Recognition of bacterial adenosylcobinamide kinase by a minibinder

The surface of bacterial adenosylcobinamide kinase covered by this binder was a patchwork of helices and loops, where exposed hydrophobic side chains lay among acidic residues, basic residues and accessible backbone groups. The 79-residue minibinder met it with its first, second and fourth helices and adjoining loops.

Target sequence: MGDGQPGKLVLVTGGARSGKSRFALDLAREAGGRLAFLATACPGDPEMEARIARHRAERGDGWLLVEEPDDPAGALSALGAEGVVLDCLTLWVSNRMEARTDEEILEEDVPRLLGAAGRFPGLLAVVTNEVGLGVVPATPLGRRFRDVAGLVNQRFASKADEVHVLWAGIPHRLK

Starting binder sequence: RRRRRRRRLRRVFRKMKSLFYVLADDFSSGFFDFLDGFEENDDAAEDAFKYLFENFGKDEENREIIEKLENEYREVASQ

Predicted structure:
């Protein structure tokens, strides 16, 4: 059976309350079929996490919810969904920073996730955050995060088919 | 024992990151300034929870989530 439709990688970025998560959900839903929400957050109460994730989905119960703070590449490879939202890239970077060097993240973790994204046959909307537009972080860990997350955003933007930035709820397509 | 306590506190720290992201709908480098010293200093941890309650605690679901995590922190920190 030949593959008649290639997959699509979309990167969605923005600041706090920019509408980026809603935009990503709308994109993935337009792909049709089975939908999955792949969360890198783990707030500490699974029932409340699921409730918050459903609220972010805003469109009801049509989403398979997957929580994977560390290995979204593995989770993505195992999903049977046609539309996926990965929420979010920068929190994932922070999770990896707990036990990995910058080089391991950039040269092992990122390529693993981008590889899985490239093999994904559906629409993958990756939500990320703008970093580095604010005040210089006061701590070495904050500065490390800013630098690594910025490089990761560049790597994903380079591979994405589309890149959107949300300003005040208005999407602006960069690529 | 101290190694186990530190590992358990690190798990709480990861949950704090996730909770902040979920509640604030943002994850920026300023977050790390906010949690500076969380794993080593009870006063820093108490300040972090105070911040979460003051900024997100008016919503009952948020308050419940923050309270559960604070209880987990206190249980780990008391060992």
């Amino acid at each position: 059976m030949g593959d008649g439709q290639p997959g699509k990688l979309v990167l969605v970025t923005g600041g706090a309350r920019s509408g980026k998560s809603r935009f990503a959900l709308d994109l993935a839903r337009e792909a049709g079929g089975r939908l999955a929400f792949l969360a890198t957050a783990c707030p500490g109460d699974p029932e409340m996490e699921a409730r918050i994730a459903r609220h972010r989905a805003e469109r009801g119960d049509g989403w398979l919810l997957v929580e994977e703070p560390d290995d979204p590449a593995g989770a993505l490879s195992a999903l049977g969904a046609e539309g996926v939202v990965l929420d979010c890239l920068t929190l994932w970077v922070s999770n990896r920073m707990e036990a990995r060097t910058d080089e391991e993240i950039l040269e092992e973790d990122v390529p693993r996730l981008l590889g899985a994204a490239g093999r994904f046959p559906g629409l993958l909307a990756v939500v990320t955050n703008e970093v580095g537009l604010g005040v210089v972080p006061a701590t070495p860990l904050g500065r490390r995060f800013r630098d690594v997350a910025g490089l990761v955003n560049q790597r994903f933007a380079s591979k994405a088919d589309e890149v959107h930035v949300l300003w005040a709820g208005i999407p602006h397509r960069l690529k | 024992r101290r190694r186990r306590r530190r590992r358990r506190l690190r798990r709480v720290f990861r949950k704090m990151k996730s909770l902040f992201y979920v509640l604030a709908d943002d994850f920026s480098s300023g977050f790390f300034d906010f949690l500076d010293g969380f794993e080593e200093n009870d006063d820093a941890a108490e300040d972090a929870f105070k911040y979460l309650f003051e900024n997100f605690g008016k919503d009952e679901e948020n308050r419940e989530i923050i309270e559960k995590l604070e209880n987990e922190y206190r249980e780990v920190a008391s060992q």

All structures and outcomes here were computed, each effect reflecting the score of a predicted interface, and none was confirmed by experiment. Each round applied its changes to the incumbent, the best design up to that point.

Round 1. With R14N + L23N + E61S, predicted affinity fell sharply. Binder R14 had formed salt bridges with target D70 and E98, and binder E61 with target R51, while binder L23 had only grazed the surface. The variant could not be placed reliably, so the loss of charge pairing was a plausible but unproven cause.

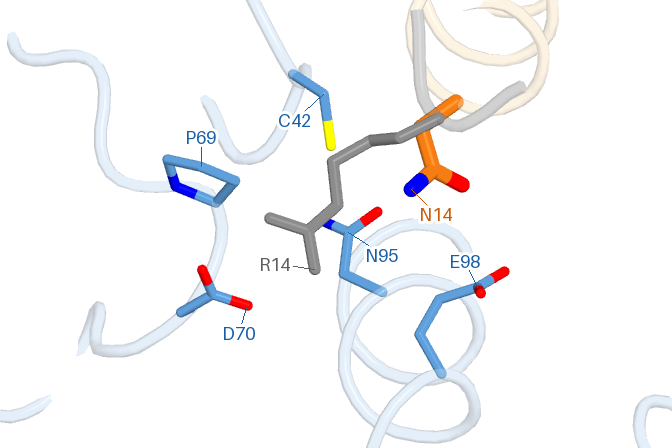
R14N beside target D70, N95 and E98, with the old side chain gray, the new one orange and target residues blue. Only one of the repeated predictions is pictured each time, with dashes for its possible hydrogen bonds; the description keeps to bonds found in a majority of the models.

Round 2. L23M + D36E left predicted binding essentially unchanged and was not kept. Binder D36 had rested against target T139; the longer glutamate hydrogen-bonded to that residue and to the backbone of target L141. Binder position 23 stayed marginal. The added hydrogen bonds brought no net benefit in this combination.

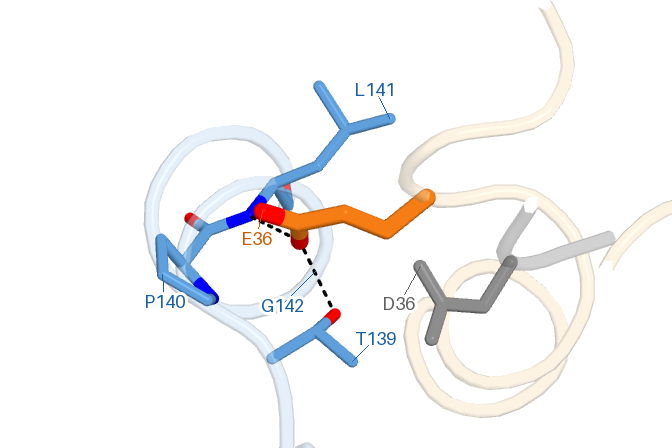
D36E with target T139, P140, L141 and G142.

Round 3. V22M + S29Y + E64V was predicted to be tolerated, without displacing the incumbent. Methionine preserved the packing on target I52, and tyrosine kept target P137 while exchanging G142 for V135. Binder position 64 made no lasting contact in either form. Both contact sites apparently had room for larger side chains.

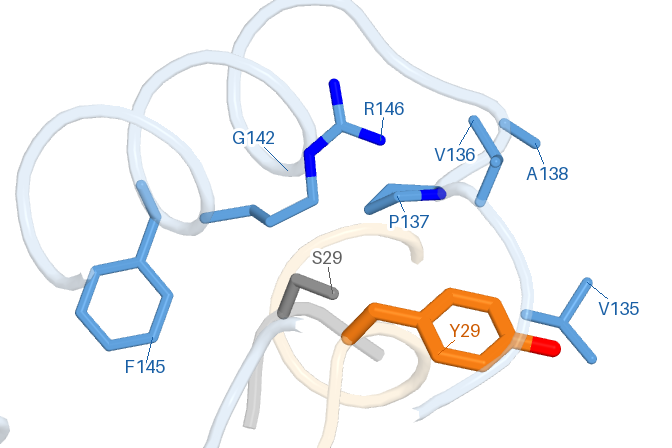
S29Y near target V135, P137, G142 and F145.

Round 4. After Y21N + V22F + F32L, predicted affinity was about the same, and the incumbent stayed. Binder N21 kept target L91 but lost the tyrosine's other contacts, including a hydrogen bond to target D87. Binder F22 spread from target I52 onto R51 and H55, while binder L32 lost target G142. New polar contacts from the binder's first loop may have helped offset the losses.

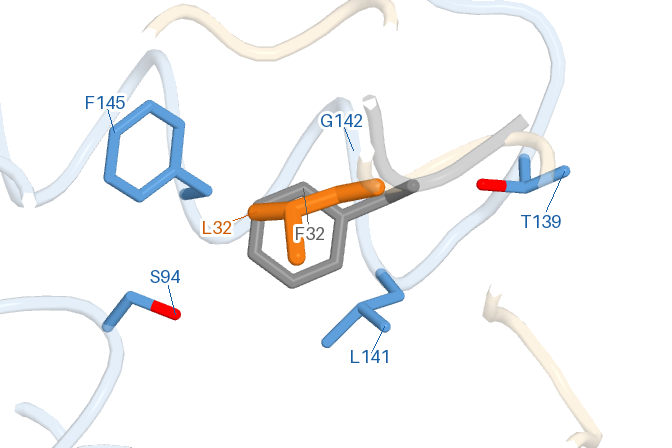
F32L among target L141, G142 and F145.

Round 5. S18F + L69W was inferior by the score. Binder S18 had nestled against target A41 and C42, hydrogen-bonding to the latter's backbone, whereas binder L69 had no regular partner on the target. Phenylalanine's side chain cannot form such a bond, which may have mattered, but no dependable model of the complex emerged to show it.

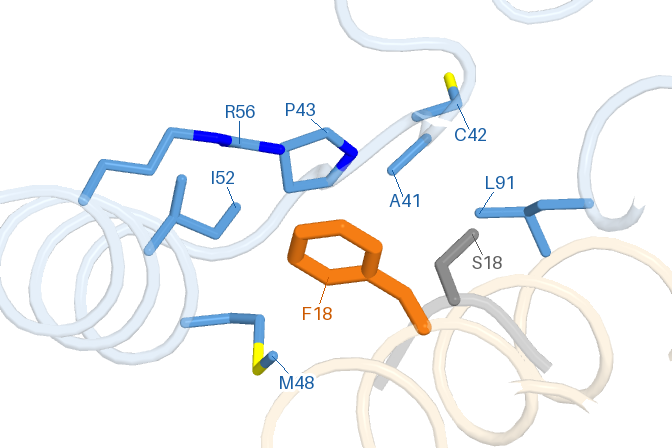
S18F with target A41, C42, P43 and L91.

Round 6. R5K + L23M + L35M was predicted to be advantageous, and the variant became the incumbent. None of the new side chains touched the target consistently, and binder L23 had merely brushed target R17. Elsewhere, the backbone of binder F27 gained a hydrogen bond to target T90. The contacts did not clearly explain the improvement or single out any one change.

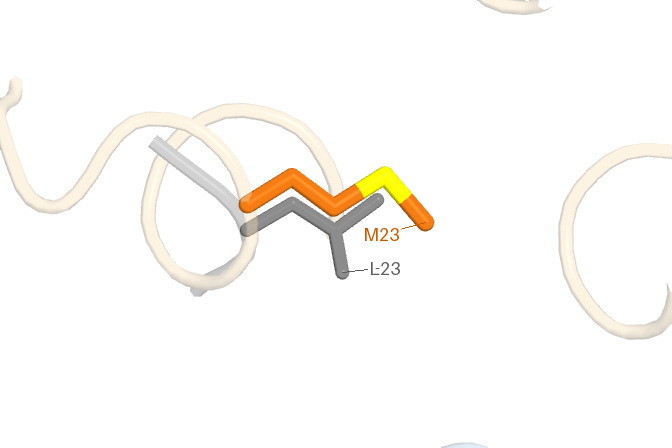
L23M, with no target residue near enough to be drawn.

Round 7. D33W + D36H reduced predicted binding. Binder D33 had hydrogen-bonded to the backbone of target A138 and T139, and binder D36 had leaned on target T139. Tryptophan only skimmed target G142, and histidine found no stable partner. Small carboxylates, which readily accept hydrogen bonds from backbone amides, probably suited this loop better than the rings did.

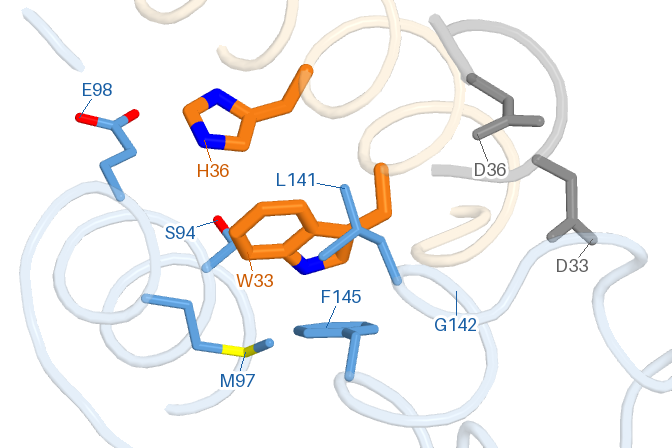
D33W + D36H near target L141, G142 and F145, with the old binder laid onto the new pose.

Round 8. For R14A + D25N, predicted affinity was lower. Alanine gave up the salt bridges to target D70 and E98 and the hydrogen bond to the backbone of target N95. Binder position 25 switched its hydrogen bond from the backbone of target R17 to target R59. As in round 1, leaving the acidic patch without its arginine was a likely cost.

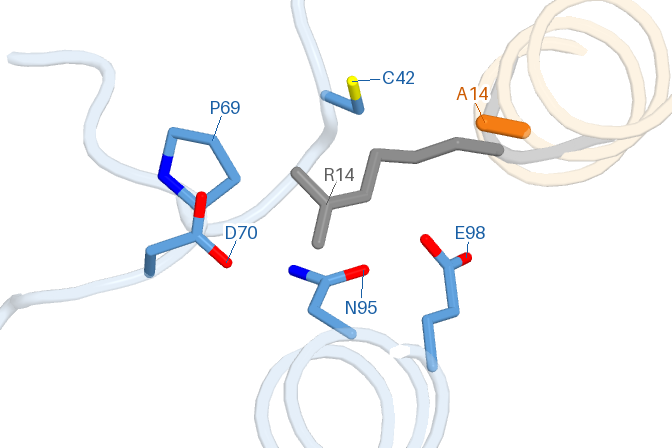
R14A facing target D70, N95 and E98.

Round 9. R14Y + E61D was predicted to be damaging. Tyrosine lay against target E98 but could not replace the arginine's salt bridges. Binder E61 had paired with target R51 and R54 in the incumbent, and the shorter aspartate held only R51. Either loss of charge pairing could have contributed.

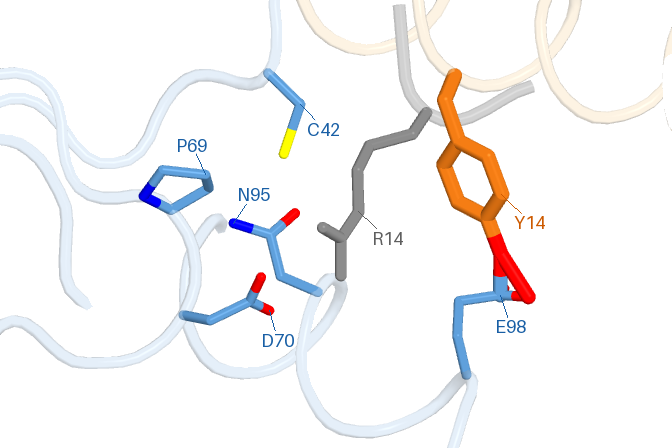
R14Y alongside target D70, N95 and E98.

Round 10. F27P + S29D + D33E was far inferior by the score. Binder F27 had packed among target T90, L91, S94 and F145, and proline kept none of these contacts. The binder shifted, with its D29 moving to target E130, V131 and G132 and its E33 lacking the aspartate's backbone hydrogen bonds. Removing an aromatic anchor may have let this segment slide.

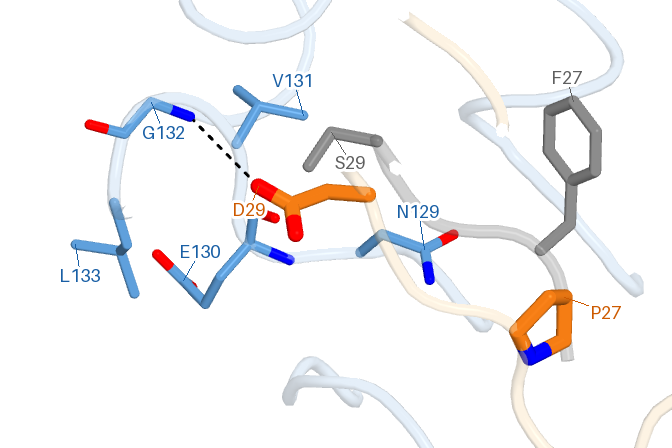
F27P + S29D near target N129, E130, V131 and G132, with the old binder superposed on the new pose.

Round 11. Under D25W + S28W + N62Y, predicted affinity fell. Binder W25 traded a hydrogen bond to the backbone of target R17 for packing on target H55, and binder W28 scarcely reached target F145. Binder Y62 lost the asparagine's hydrogen bond to target R51. The added aromatic surface seemingly found too little to bury against.

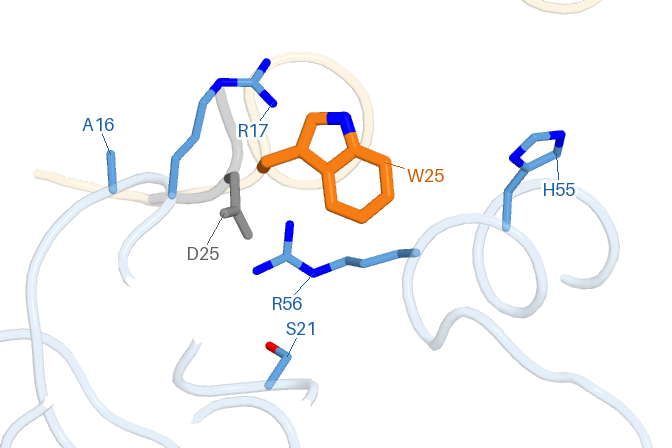
D25W with target A16, R17 and H55.

Round 12. Predicted binding was reduced by F32L + D33E. Binder F32 had covered target L141, G142 and F145, but leucine reached only the last. Glutamate lost the aspartate's hold on target A138 and T139 despite carrying the same charge, suggesting that side-chain length mattered at this loop.

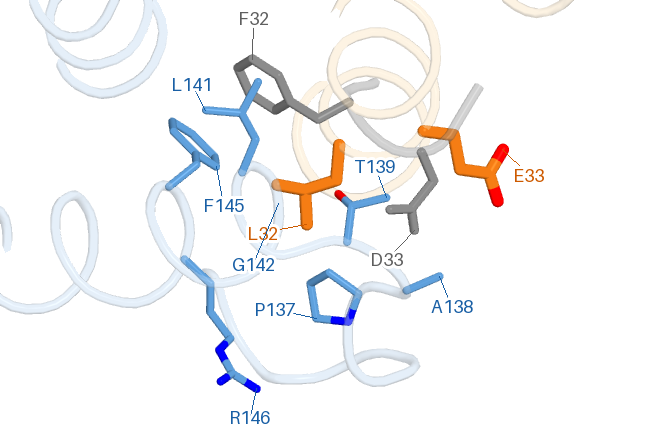
F32L + D33E beside target A138, T139, L141 and F145.

Round 13. L19R + Y21I + K68P was predicted to be severely damaging. In the incumbent, binder L19 had touched target M48, binder Y21 had hydrogen-bonded to target D87, and binder K68 had paired with target E47. The variant had no trustworthy placement. A charge at a nonpolar contact, the missing tyrosine and a proline within a helix were all possible causes.

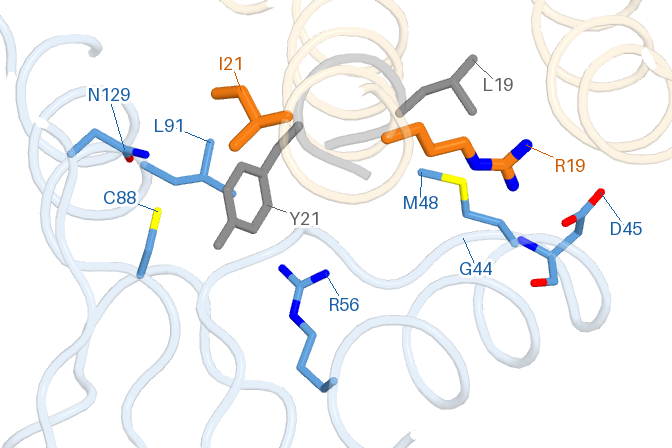
Y21I + L19R near target M48, R56, C88 and L91, with the variant laid onto the earlier design's pose.

Round 14. With S18H + L19T, predicted affinity rose greatly, and the variant became the incumbent. Histidine kept the hydrogen bond to the backbone of target C42, added one to target N95, and extended the packing from target A41 to C42, P43, P69 and L91. Threonine stayed on target M48, which binder V22 and M23 now also reached. A ring that both fills space and forms hydrogen bonds could explain the contrast with phenylalanine in round 5, although histidine was never tested apart from L19T.

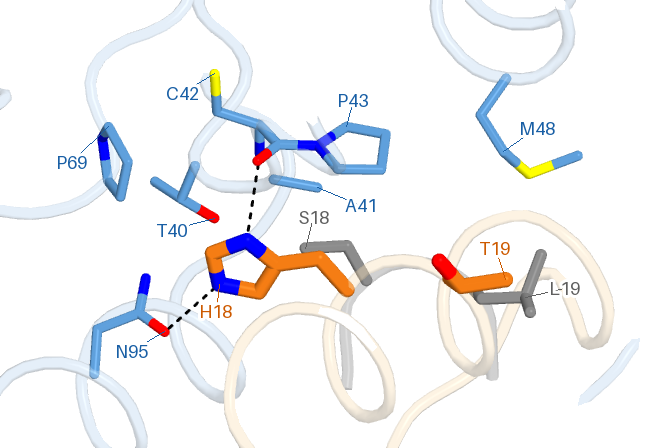
S18H + L19T among target A41, C42, P43, M48, P69 and N95.

Round 15. F27W + D36E + N62Q gave much lower predicted affinity. Tryptophan lost the phenylalanine's packing on target L91, S94 and F145, perhaps because it was too large for the site. Binder E36 left target T139 for S94, L141 and F145, and binder Q62 failed to keep the hydrogen bond to target R51.

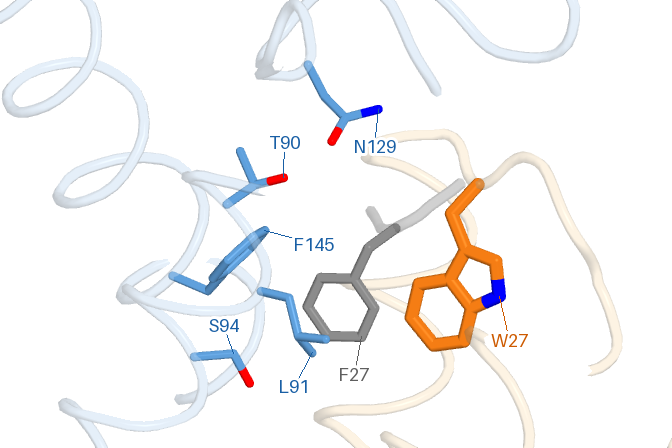
F27W with target L91, S94, N129 and F145.

Round 16. Following R10K + F32L + D36E, predicted binding was greatly reduced. Binder position 10 made no persistent contact before or after, binder L32 lost target G142, and binder E36 remained on target T139. Binder D26 also lost its salt bridge to target K20. These modest differences did not explain so large a fall, particularly since F32L and D36E had each appeared in a tolerated variant.

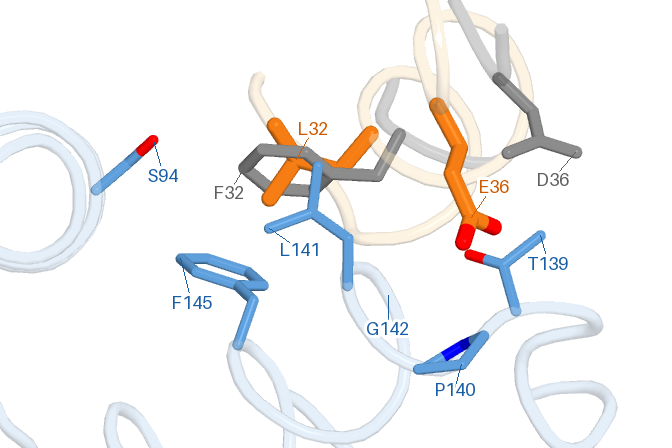
F32L + D36E near target T139, L141, G142 and F145.

The best design overall was that of round 14, carrying R5K + S18H + L19T + L23M + L35M. It was far superior to the start by the score, and its interface was predicted with confidence.

Final binder sequence: RRRRKRRRLRRVFRKMKHTFYVMADDFSSGFFDFMDGFEENDDAAEDAFKYLFENFGKDEENREIIEKLENEYREVASQ

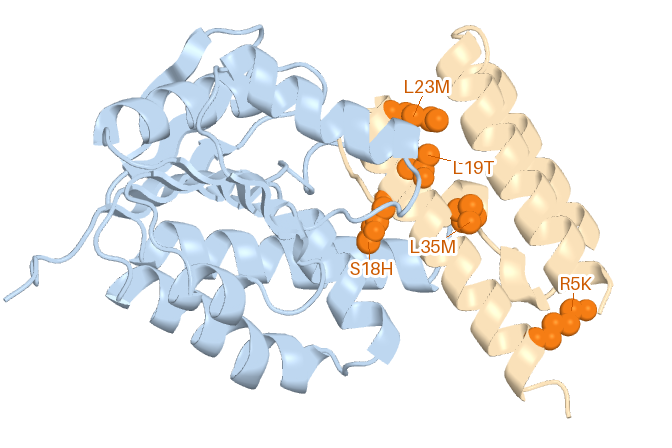
The whole final complex, with the target pale blue, the binder pale orange and side chains that differ from the start as orange spheres.

On the binder's first helix, the predictions favored positive charge at R14 and K17 facing the acidic patch around target E98. They also favored a polar ring, binder H18, spanning target C42 and N95, together with binder T19 against target M48. Binder Y21 and V22 supplied further packing, though this pair accepted one joint replacement.

Farther along, the preferred binder had phenylalanines at 27 and 32 against the hydrophobic surface around target F145, a short carboxylate at 33 for the backbone of target A138, and another at 26 for target K20. On its fourth helix, E61 and N62 engaged target R51, while binder K68 paired with target D45 and E47.

The predictions disfavored combinations that removed binder R14, placed phenylalanine at 18, replaced F27 with proline or tryptophan, enlarged D33, or put proline in the fourth helix. Because every round combined several changes, each of these positional preferences remained an inference.